The binder covers a largely helical surface, interrupted by a short loop, on a YlbF family regulator from Marvinbryantia. All structures here are computer models, and every effect on binding is predicted from those models rather than measured.

Target sequence: MQDTIDIYTKALIRVIQDSREYRAFCRAKNKVSGMPELKKQIDDYRTQVYRLQYEGDTETLYDRVQEFNTEHAQFRRDPLVNEYLNSELAVCRMLQKVAAGLADALDLDLDEVAQEIRS

The starting design is a 91-residue minibinder: MSDDELVRAAFRKFFQYSQGEQPEVWALFKAWRDLKRALRKEPPDEEEVEEAAEELKEAIEEVLESEDPELREIGRDFYQVMERALRKYRQ

In silico complex, binder last:
Amino acid sequence: MQDTIDIYTKALIRVIQDSREYRAFCRAKNKVSGMPELKKQIDDYRTQVYRLQYEGDTETLYDRVQEFNTEHAQFRRDPLVNEYLNSELAVCRMLQKVAAGLADALDLDLDEVAQEIRS
Amino acid sequence: MSDDELVRAAFRKFFQYSQGEQPEVWALFKAWRDLKRALRKEPPDEEEVEEAAEELKEAIEEVLESEDPELREIGRDFYQVMERALRKYRQ
């Protein structure tokens, strides 16, 4: 792509890196970085959330998610788990807004791109 | 997009947005479950279908009142799904 788009892309990346949302996620990542057992538990949780989103009949979706939430209620009350997952979500939402803004301005359907960013 | 695909997309928006913590959106998924179960019976019980449809409509209206445009979009998606399911039921 041309140098001009690359310049503005790098500027946008800098703004995101300076954001409150990204810095909060970096702090959570730093806390978890020395805790491989906790990181694995977080990744396993995220994998199960992914499976809920894509697997099974939508008719059973409500019941399966209620069971999942009950099983993981104590895990989600861990302050560090909560900090990590909430800060990660905040960054993902910011990226979704950027992608949606571009798609709206250009008359494109980027639902598939937004989905990929979340995973 | 099929009804299941729309519901699944709405679930992903909801779960990604709030990690499953908004009770008004849970009412949508519960009411959808109830409507789907009512419509699968042979023959469907007309009173059961109408009750489930009314519950879903009420849940949609609550979500459409949200100040969050992403939640309103979920409500609109469920309105489409509900209308298509009821149209099929009525032939």
């Amino acid at each position: 792509m041309q140098d001009t788009i690359d310049i503005y892309t790098k500027a946008l990346i800098r703004v995101i890196q300076d954001s409150r949302e990204y810095r909060a996620f970096c702090r959570a990542k730093n806390k978890v970085s020395g805790m491989p057992e906790l990181k694995k538990q977080i990744d396993d949780y995220r994998t199960q959330v992914y499976r809920l989103q894509y697997e099974g009949d939508t008719e059973t979706l409500y019941d399966r998610v209620q069971e999942f939430n009950t099983e993981h209620a104590q895990f989600r009350r861990d302050p560090l788990v909560n900090e990590y997952l909430n800060s990660e979500l905040a960054v993902c939402r910011m990226l979704q807004k950027v992608a949606a803004g571009l798609a709206d301005a250009l008359d494109l359907d980027l639902d598939e791109v937004a989905q990929e960013i979340r995973s | 997009m099929s009804d299941d695909e729309l519901v699944r997309a709405a679930f992903r928006k909801f779960f990604q947005y709030s990690q499953g913590e908004q009770p008004e959106v849970w009412a949508l998924f519960k009411a959808w479950r109830d409507l789907k179960r009512a419509l699968r019976k042979e023959p469907p019980d007309e009173e059961e279908v109408e009750e489930a449809a009314e519950e879903l409509k009420e849940a949609i209206e609550e979500v459409l009142e949200s100040e969050d445009p992403e939640l309103r979009e979920i409500g609109r998606d469920f309105y489409q799904v509900m209308e298509r399911a009821l149209r099929k039921y009525r032939q």

Each design is compared with the current lead, the best sequence up to that point. Initially this is the starting design, which cannot be placed on the target with confidence.

## Design 1: R12G + F29Y

The R12G + F29Y variant is predicted to associate with the target less readily than the starting design. Binder helix 1 loses an arginine to flexible glycine, and a ring on helix 2 gains a hydroxyl. Neither sequence has a reliable pose, so contacts cannot explain the decline. Both substitutions are dropped.

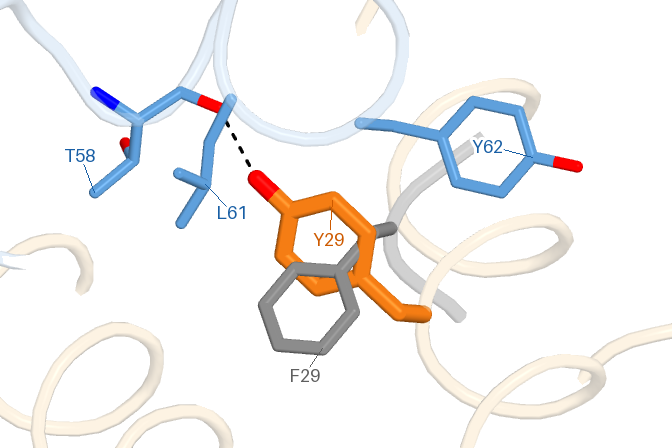
F29Y beside target T58, L61 and Y62, with the old side chain gray, the new one orange and target residues blue. These views use one predicted model apiece and draw its polar contacts as dashes; the discussion ignores those that don't recur across predictions.

## Design 2: R8Y + Q19Y

Introducing R8Y + Q19Y is expected to leave binding about the same. The variant does adopt a pose: Y8, on binder helix 1, lies against target Q53, Y54, G56, T58 and L61 and hydrogen-bonds to R64 and the backbone of E55 and G56. Binder loop residue Y19 meets target L85 and L89. These contacts bring no clear predicted advantage, and the starting design remains the current lead.

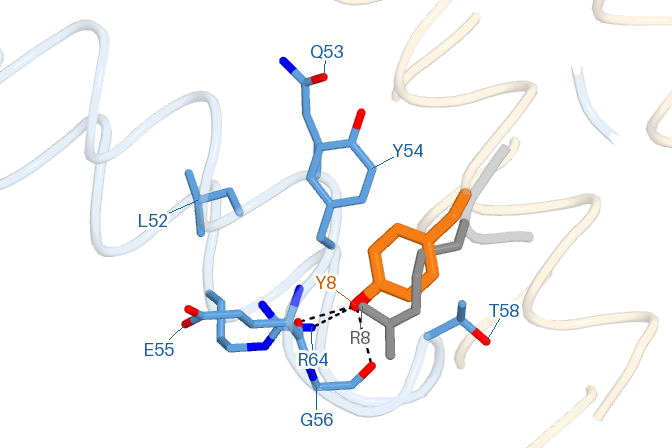
R8Y with target L52 through G56, T58 and R64.

## Design 3: Y17L + R40L

The computed affinity of Y17L + R40L appears similar to the current lead's. Leucines replace a binder loop tyrosine and a helix 2 arginine. Placement stays uncertain, leaving no contacts to interpret, and neither substitution is kept.

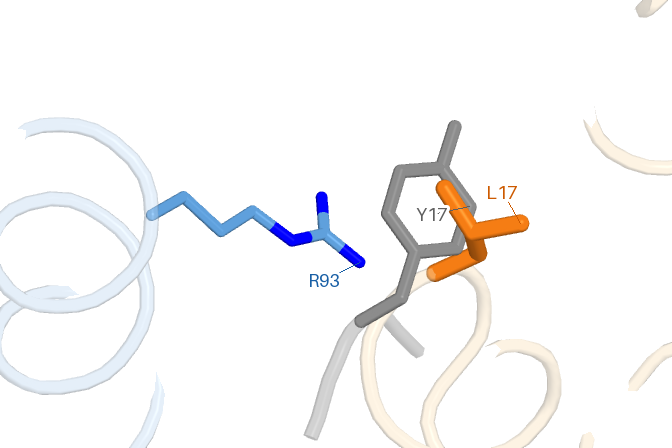
Y17L near target R93.

## Design 4: F11L + R33V

Engineered into the current lead, F11L + R33V loosens predicted binding. The binder gives up an aromatic ring on helix 1 and a positive charge on helix 2 for smaller aliphatic groups. With no trustworthy pose before or after, the cause is unresolved. The pair is discarded.

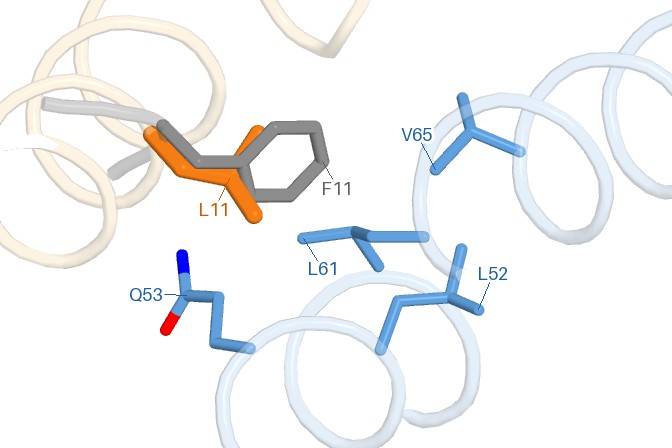
F11L among target L52, Q53, L61 and V65.

## Design 5: F11Y + S18E

The F11Y + S18E variant is predicted to associate far more readily and becomes the current lead. A defined pose appears, with Y11 on binder helix 1 resting against target L61, Y62 and V65, and binder loop residue E18 just grazing target N86 and L89. Tyrosine plausibly suits this hydrophobic patch by offering a ring whose polar tip tolerates water, but the gain belongs to the pair.

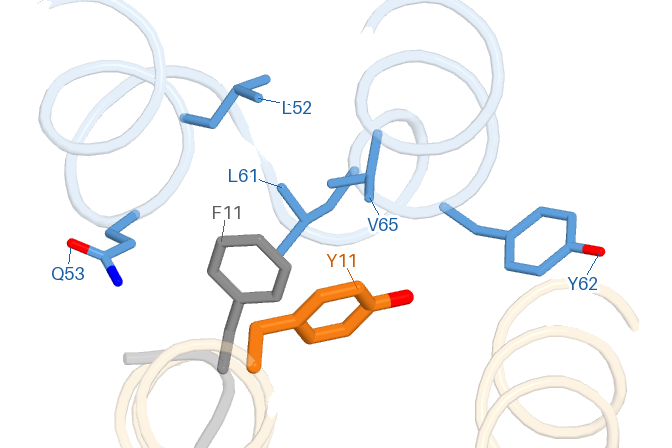
F11Y among target L52, Q53, L61, Y62 and V65.

## Design 6: F15Y + F29V

Introducing F15Y + F29V is expected to lower binding sharply. In the current lead, F15 on helix 1 sits against target V49, Q53 and V65, and binder F29 against target Y62. The variant has no dependable pose and is rejected. Burying a hydroxyl at the first site or removing the ring at the second could be responsible.

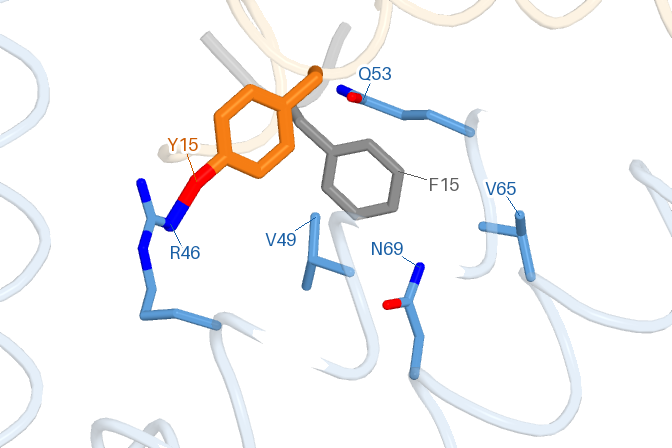
F15Y with target R46, V49, Q53, V65 and N69.

## Design 7: V7G + F29Y

The modelled affinity of V7G + F29Y seems far lower than the current lead's. Beforehand, V7 on binder helix 1 touches target T58 and binder F29 touches target Y62; afterwards the pose is uncertain. Glycine removes a side chain and can destabilize a helix, while the added hydroxyl may fit poorly. Neither is carried forward.

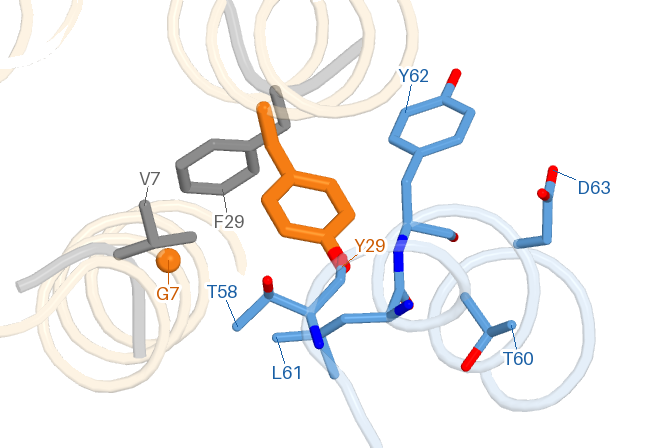
V7G + F29Y laid onto the earlier design's pose, with target T58, T60, L61, Y62 and D63.

## Design 8: Y17Q + F29W

Built into the current lead, Y17Q + F29W greatly loosens predicted binding. Binder Y17 lies against target R93 in the lead, a pairing of ring and cation that glutamine cannot reproduce. Tryptophan may also be too bulky where binder F29 meets target Y62. The variant cannot be placed reliably and is set aside.

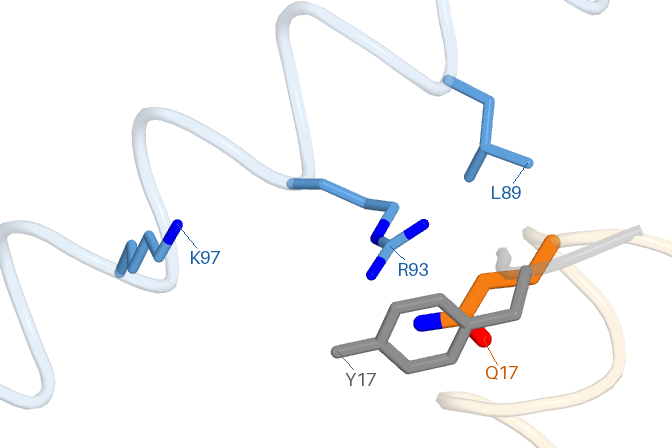
Y17Q near target L89, R93 and K97.

## Design 9: V7I + R33L

The V7I + R33L variant is predicted to associate far less readily than the current lead. There, binder R33 both leans on target Y62 and forms a salt bridge with target D63, which leucine cannot do. Isoleucine adds bulk where binder V7 meets target T58. Either could explain why the pose becomes unreliable, and the lead stands.

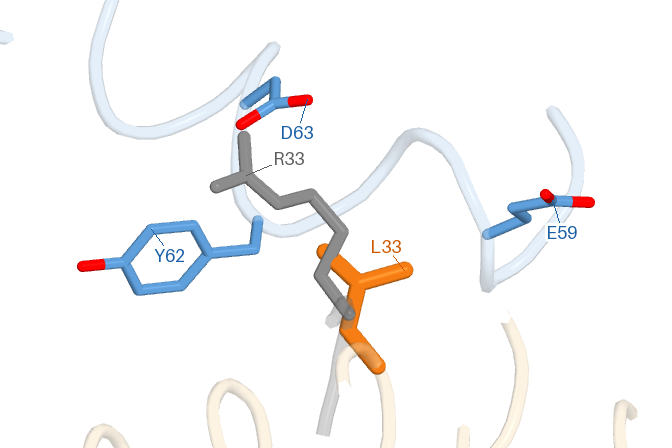
R33L beside target E59, Y62 and D63.

## Design 10: F14Y + E70D

Introducing F14Y + E70D is expected to raise binding, and both substitutions join the current lead. On binder helix 1, Y14 brushes target N69, whereas F14 has no consistent partner. On helix 4, the shorter D70 gives up E70's salt bridge to target R93. Trading a salt bridge for a faint contact does not readily explain the gain.

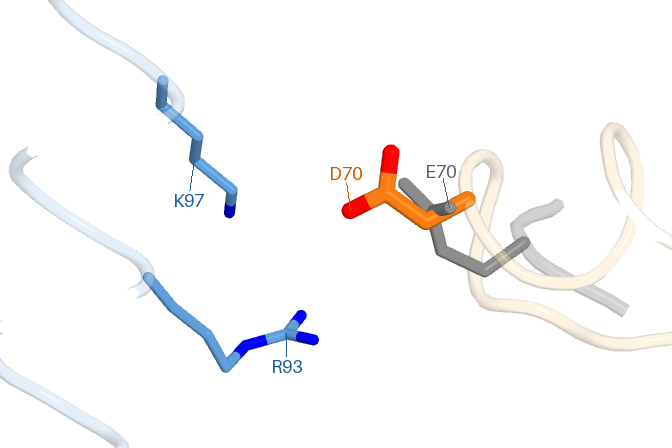
E70D with target R93 and K97.

## Design 11: R12K + Q16H

The computed affinity of R12K + Q16H appears lower than the current lead's. On binder helix 1, K12 keeps the arginine's contacts with target Q53 and Y54, while position 16 shifts from target R93 to L89. Arginine's flat end may suit those neighbors better, or the shift may be costly. Neither substitution is retained.

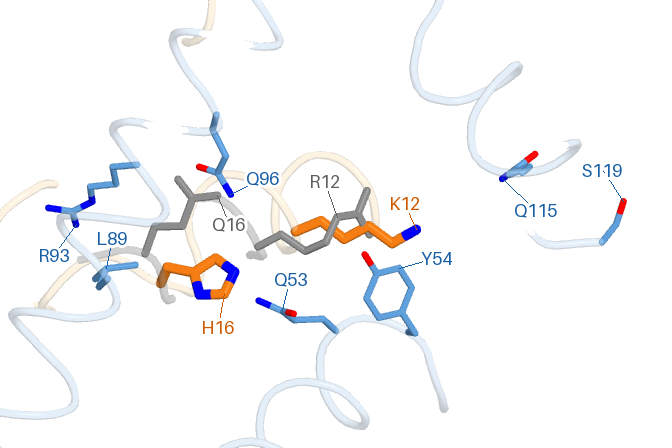
R12K + Q16H with target Q53, Y54, L89, R93 and Q96.

## Design 12: A9I + D68E

Engineered into the current lead, A9I + D68E tightens predicted binding and is carried forward. The longer acid at binder loop position 68 switches its salt bridge from target R93 to K97; position 9, on helix 1, makes no lasting contact either way. Elsewhere, binder Q16 gains a backbone hydrogen bond to target R93, and binder F15 loses touch with target L52. The rearranged polar contacts may help, though an indirect effect of isoleucine is also possible.

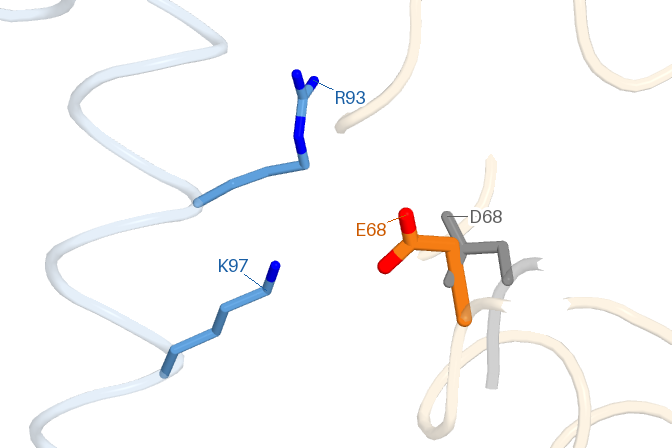
D68E with target R93 and K97.

## Design 13: Q16S + V63I

The Q16S + V63I variant is predicted to associate far less readily than the current lead. Binder position 16 loses its hydrogen bond to target R93 and its packing against R93 and Q96, only skimming target V49 and L89. Binder position 63, on helix 3, has no stable target contact before or after.

Binder W26 also loses its hydrogen bond to target Y62 and its contact with Q66, while binder Y11 and Y17 gain contacts with target Y62 and L89, respectively. Such scattered changes suggest that the binder sits differently. The variant is dropped.

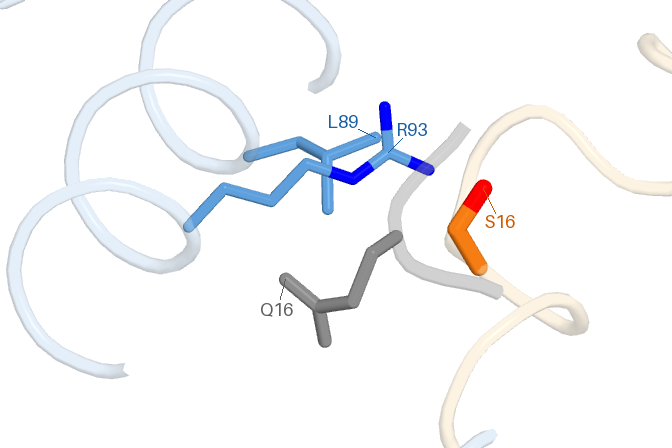
Q16S near target L89 and R93, with the old binder laid onto the new pose.

## Design 14: F15N + E18L

Introducing F15N + E18L is expected to lower binding greatly. Small, polar asparagine replaces the binder ring lying against target V49, Q53 and V65, and leucine cannot supply a polar side chain where binder E18 hydrogen-bonds to target N86. Both are plausible mismatches. No clear pose remains, and the current lead is unchanged.

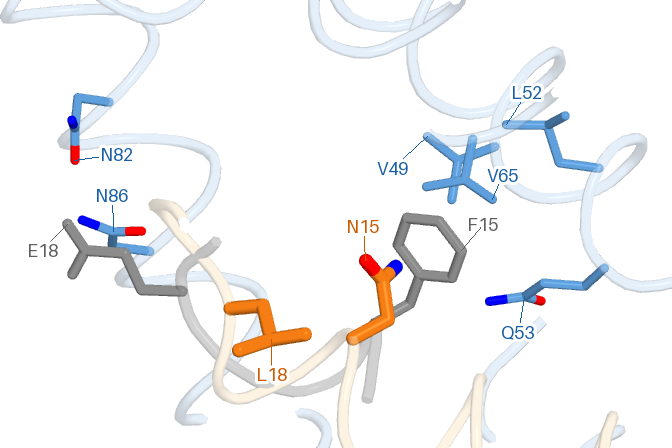
F15N + E18L with target V49, L52, Q53, V65, N82 and N86.

## Design 15: Y11S + K30D

The modelled affinity of Y11S + K30D seems far below the current lead's. Serine is probably too small to cover target L61 and V65 as binder Y11 does. On binder helix 2, aspartate replaces a lysine resting on target Y62 and may be repelled by neighboring D63. Placement becomes uncertain, and the pair is discarded.

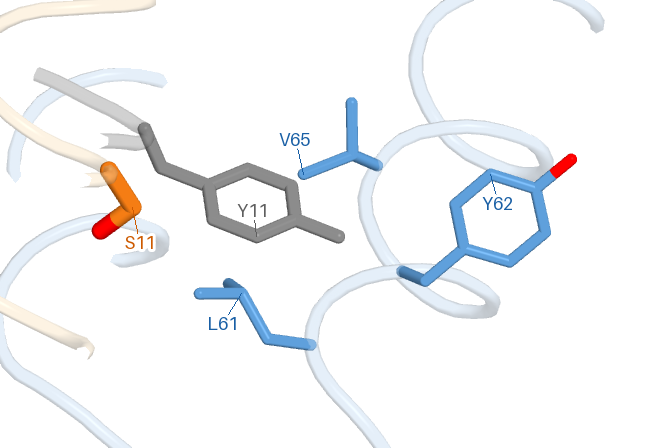
Y11S beside target L61, Y62 and V65.

## Design 16: Y11F + E18S

Placed in the current lead, Y11F + E18S greatly loosens predicted binding and is not kept. It reverses design 5, and the defined pose disappears, including binder Y11 against target L61 and V65 and the hydrogen bond from binder E18 to target N86. This supports the value of Y11 and E18 together without separating their contributions.

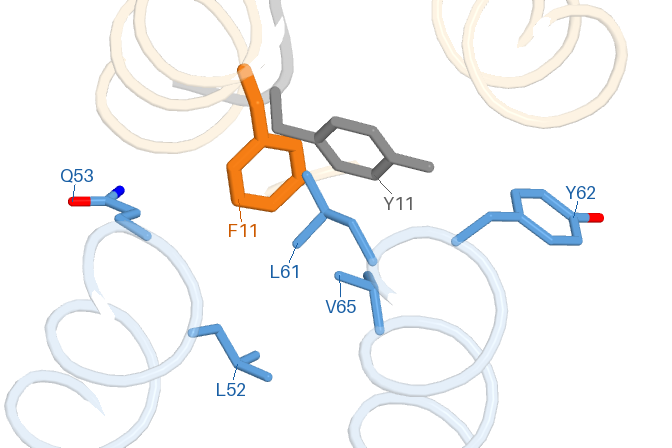
Y11F among target L52, Q53, L61, Y62 and V65.

## Design 17: Q19G + E65A

The Q19G + E65A variant is predicted to associate far less readily than the current lead. Binder Q19 only grazes target N69 and R76, and E65 on binder helix 3 has no persistent target partner, so contacts hardly explain the loss of a reliable pose. Glycine may make the loop too flexible. The lead stays as it is.

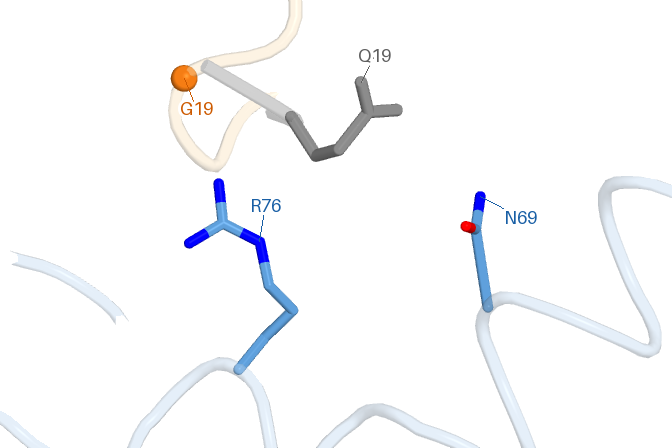
Q19G near target N69 and R76.

## Design 18: K13T + Q16S

Introducing K13T + Q16S is expected to raise binding, making this the current lead. Position 13, on binder helix 1, has no regular target contact in either form. Binder S16 lacks the backbone hydrogen bond to target R93 and only brushes L89, R93 and Q96. However, binder Q19 gains a hydrogen bond to target R76, and binder K36 now lies against target E59.

Design 13 puts Q16S into the same lead with the opposite outcome. The accompanying substitution therefore appears to make the difference, presumably indirectly.

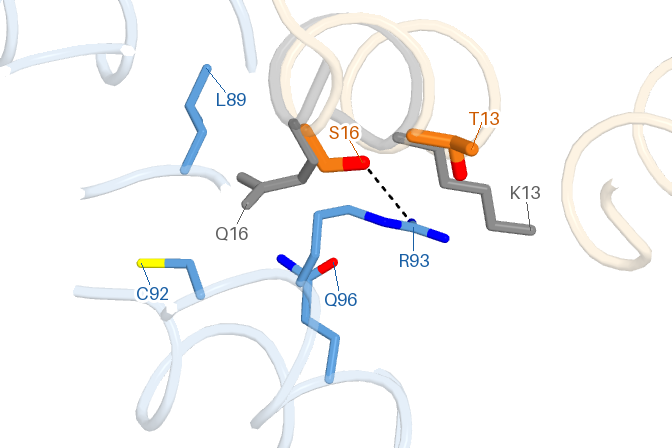
K13T + Q16S with target L89, C92, R93 and Q96.

## The resulting binder

Design 18 is the best overall, carrying A9I + F11Y + K13T + F14Y + Q16S + S18E + D68E + E70D. Its predicted binding is far better than the starting design's, and its interface is modelled with confidence.

Final sequence: MSDDELVRIAYRTYFSYEQGEQPEVWALFKAWRDLKRALRKEPPDEEEVEEAAEELKEAIEEVLESEEPDLREIGRDFYQVMERALRKYRQ

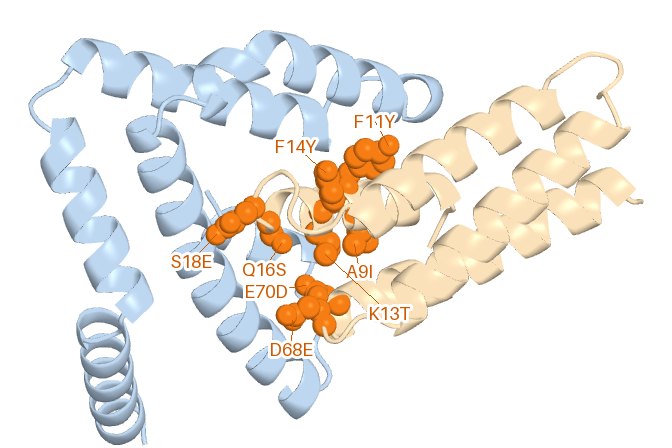
The whole final complex, with the target pale blue, the binder pale orange and side chains that differ from the start as orange spheres.

## What this target wants from a binder

The predictions favor an aromatic center. On binder helix 1, Y11 covers target L61 and V65, and F15 covers target V49, Q53 and V65. On helix 2, binder W26, F29, K30 and R33 gather around target Y62, with W26 hydrogen-bonding to it.

Around that center, the favored design supplies complementary charges and polar groups. Binder R33 and R37 form salt bridges with target D63, as binder K36 and R40 do with target E59. Binder D4 and R8 hydrogen-bond to target T58 and the G56 backbone, respectively, and binder R12 lies on target Q53 and Y54. In the binder loop, aromatic Y17, acidic E18 and polar Q19 meet target R93, N86 and R76, in that order.

The predictions disfavor shrinking the ring at binder position 11, replacing phenylalanine at 15 or 29, removing positive charge at 30 or 33, losing glutamate at 18, and putting glycine at 7, 12 or 19. Because every substitution is tested in a pair, each of these preferences remains an inference.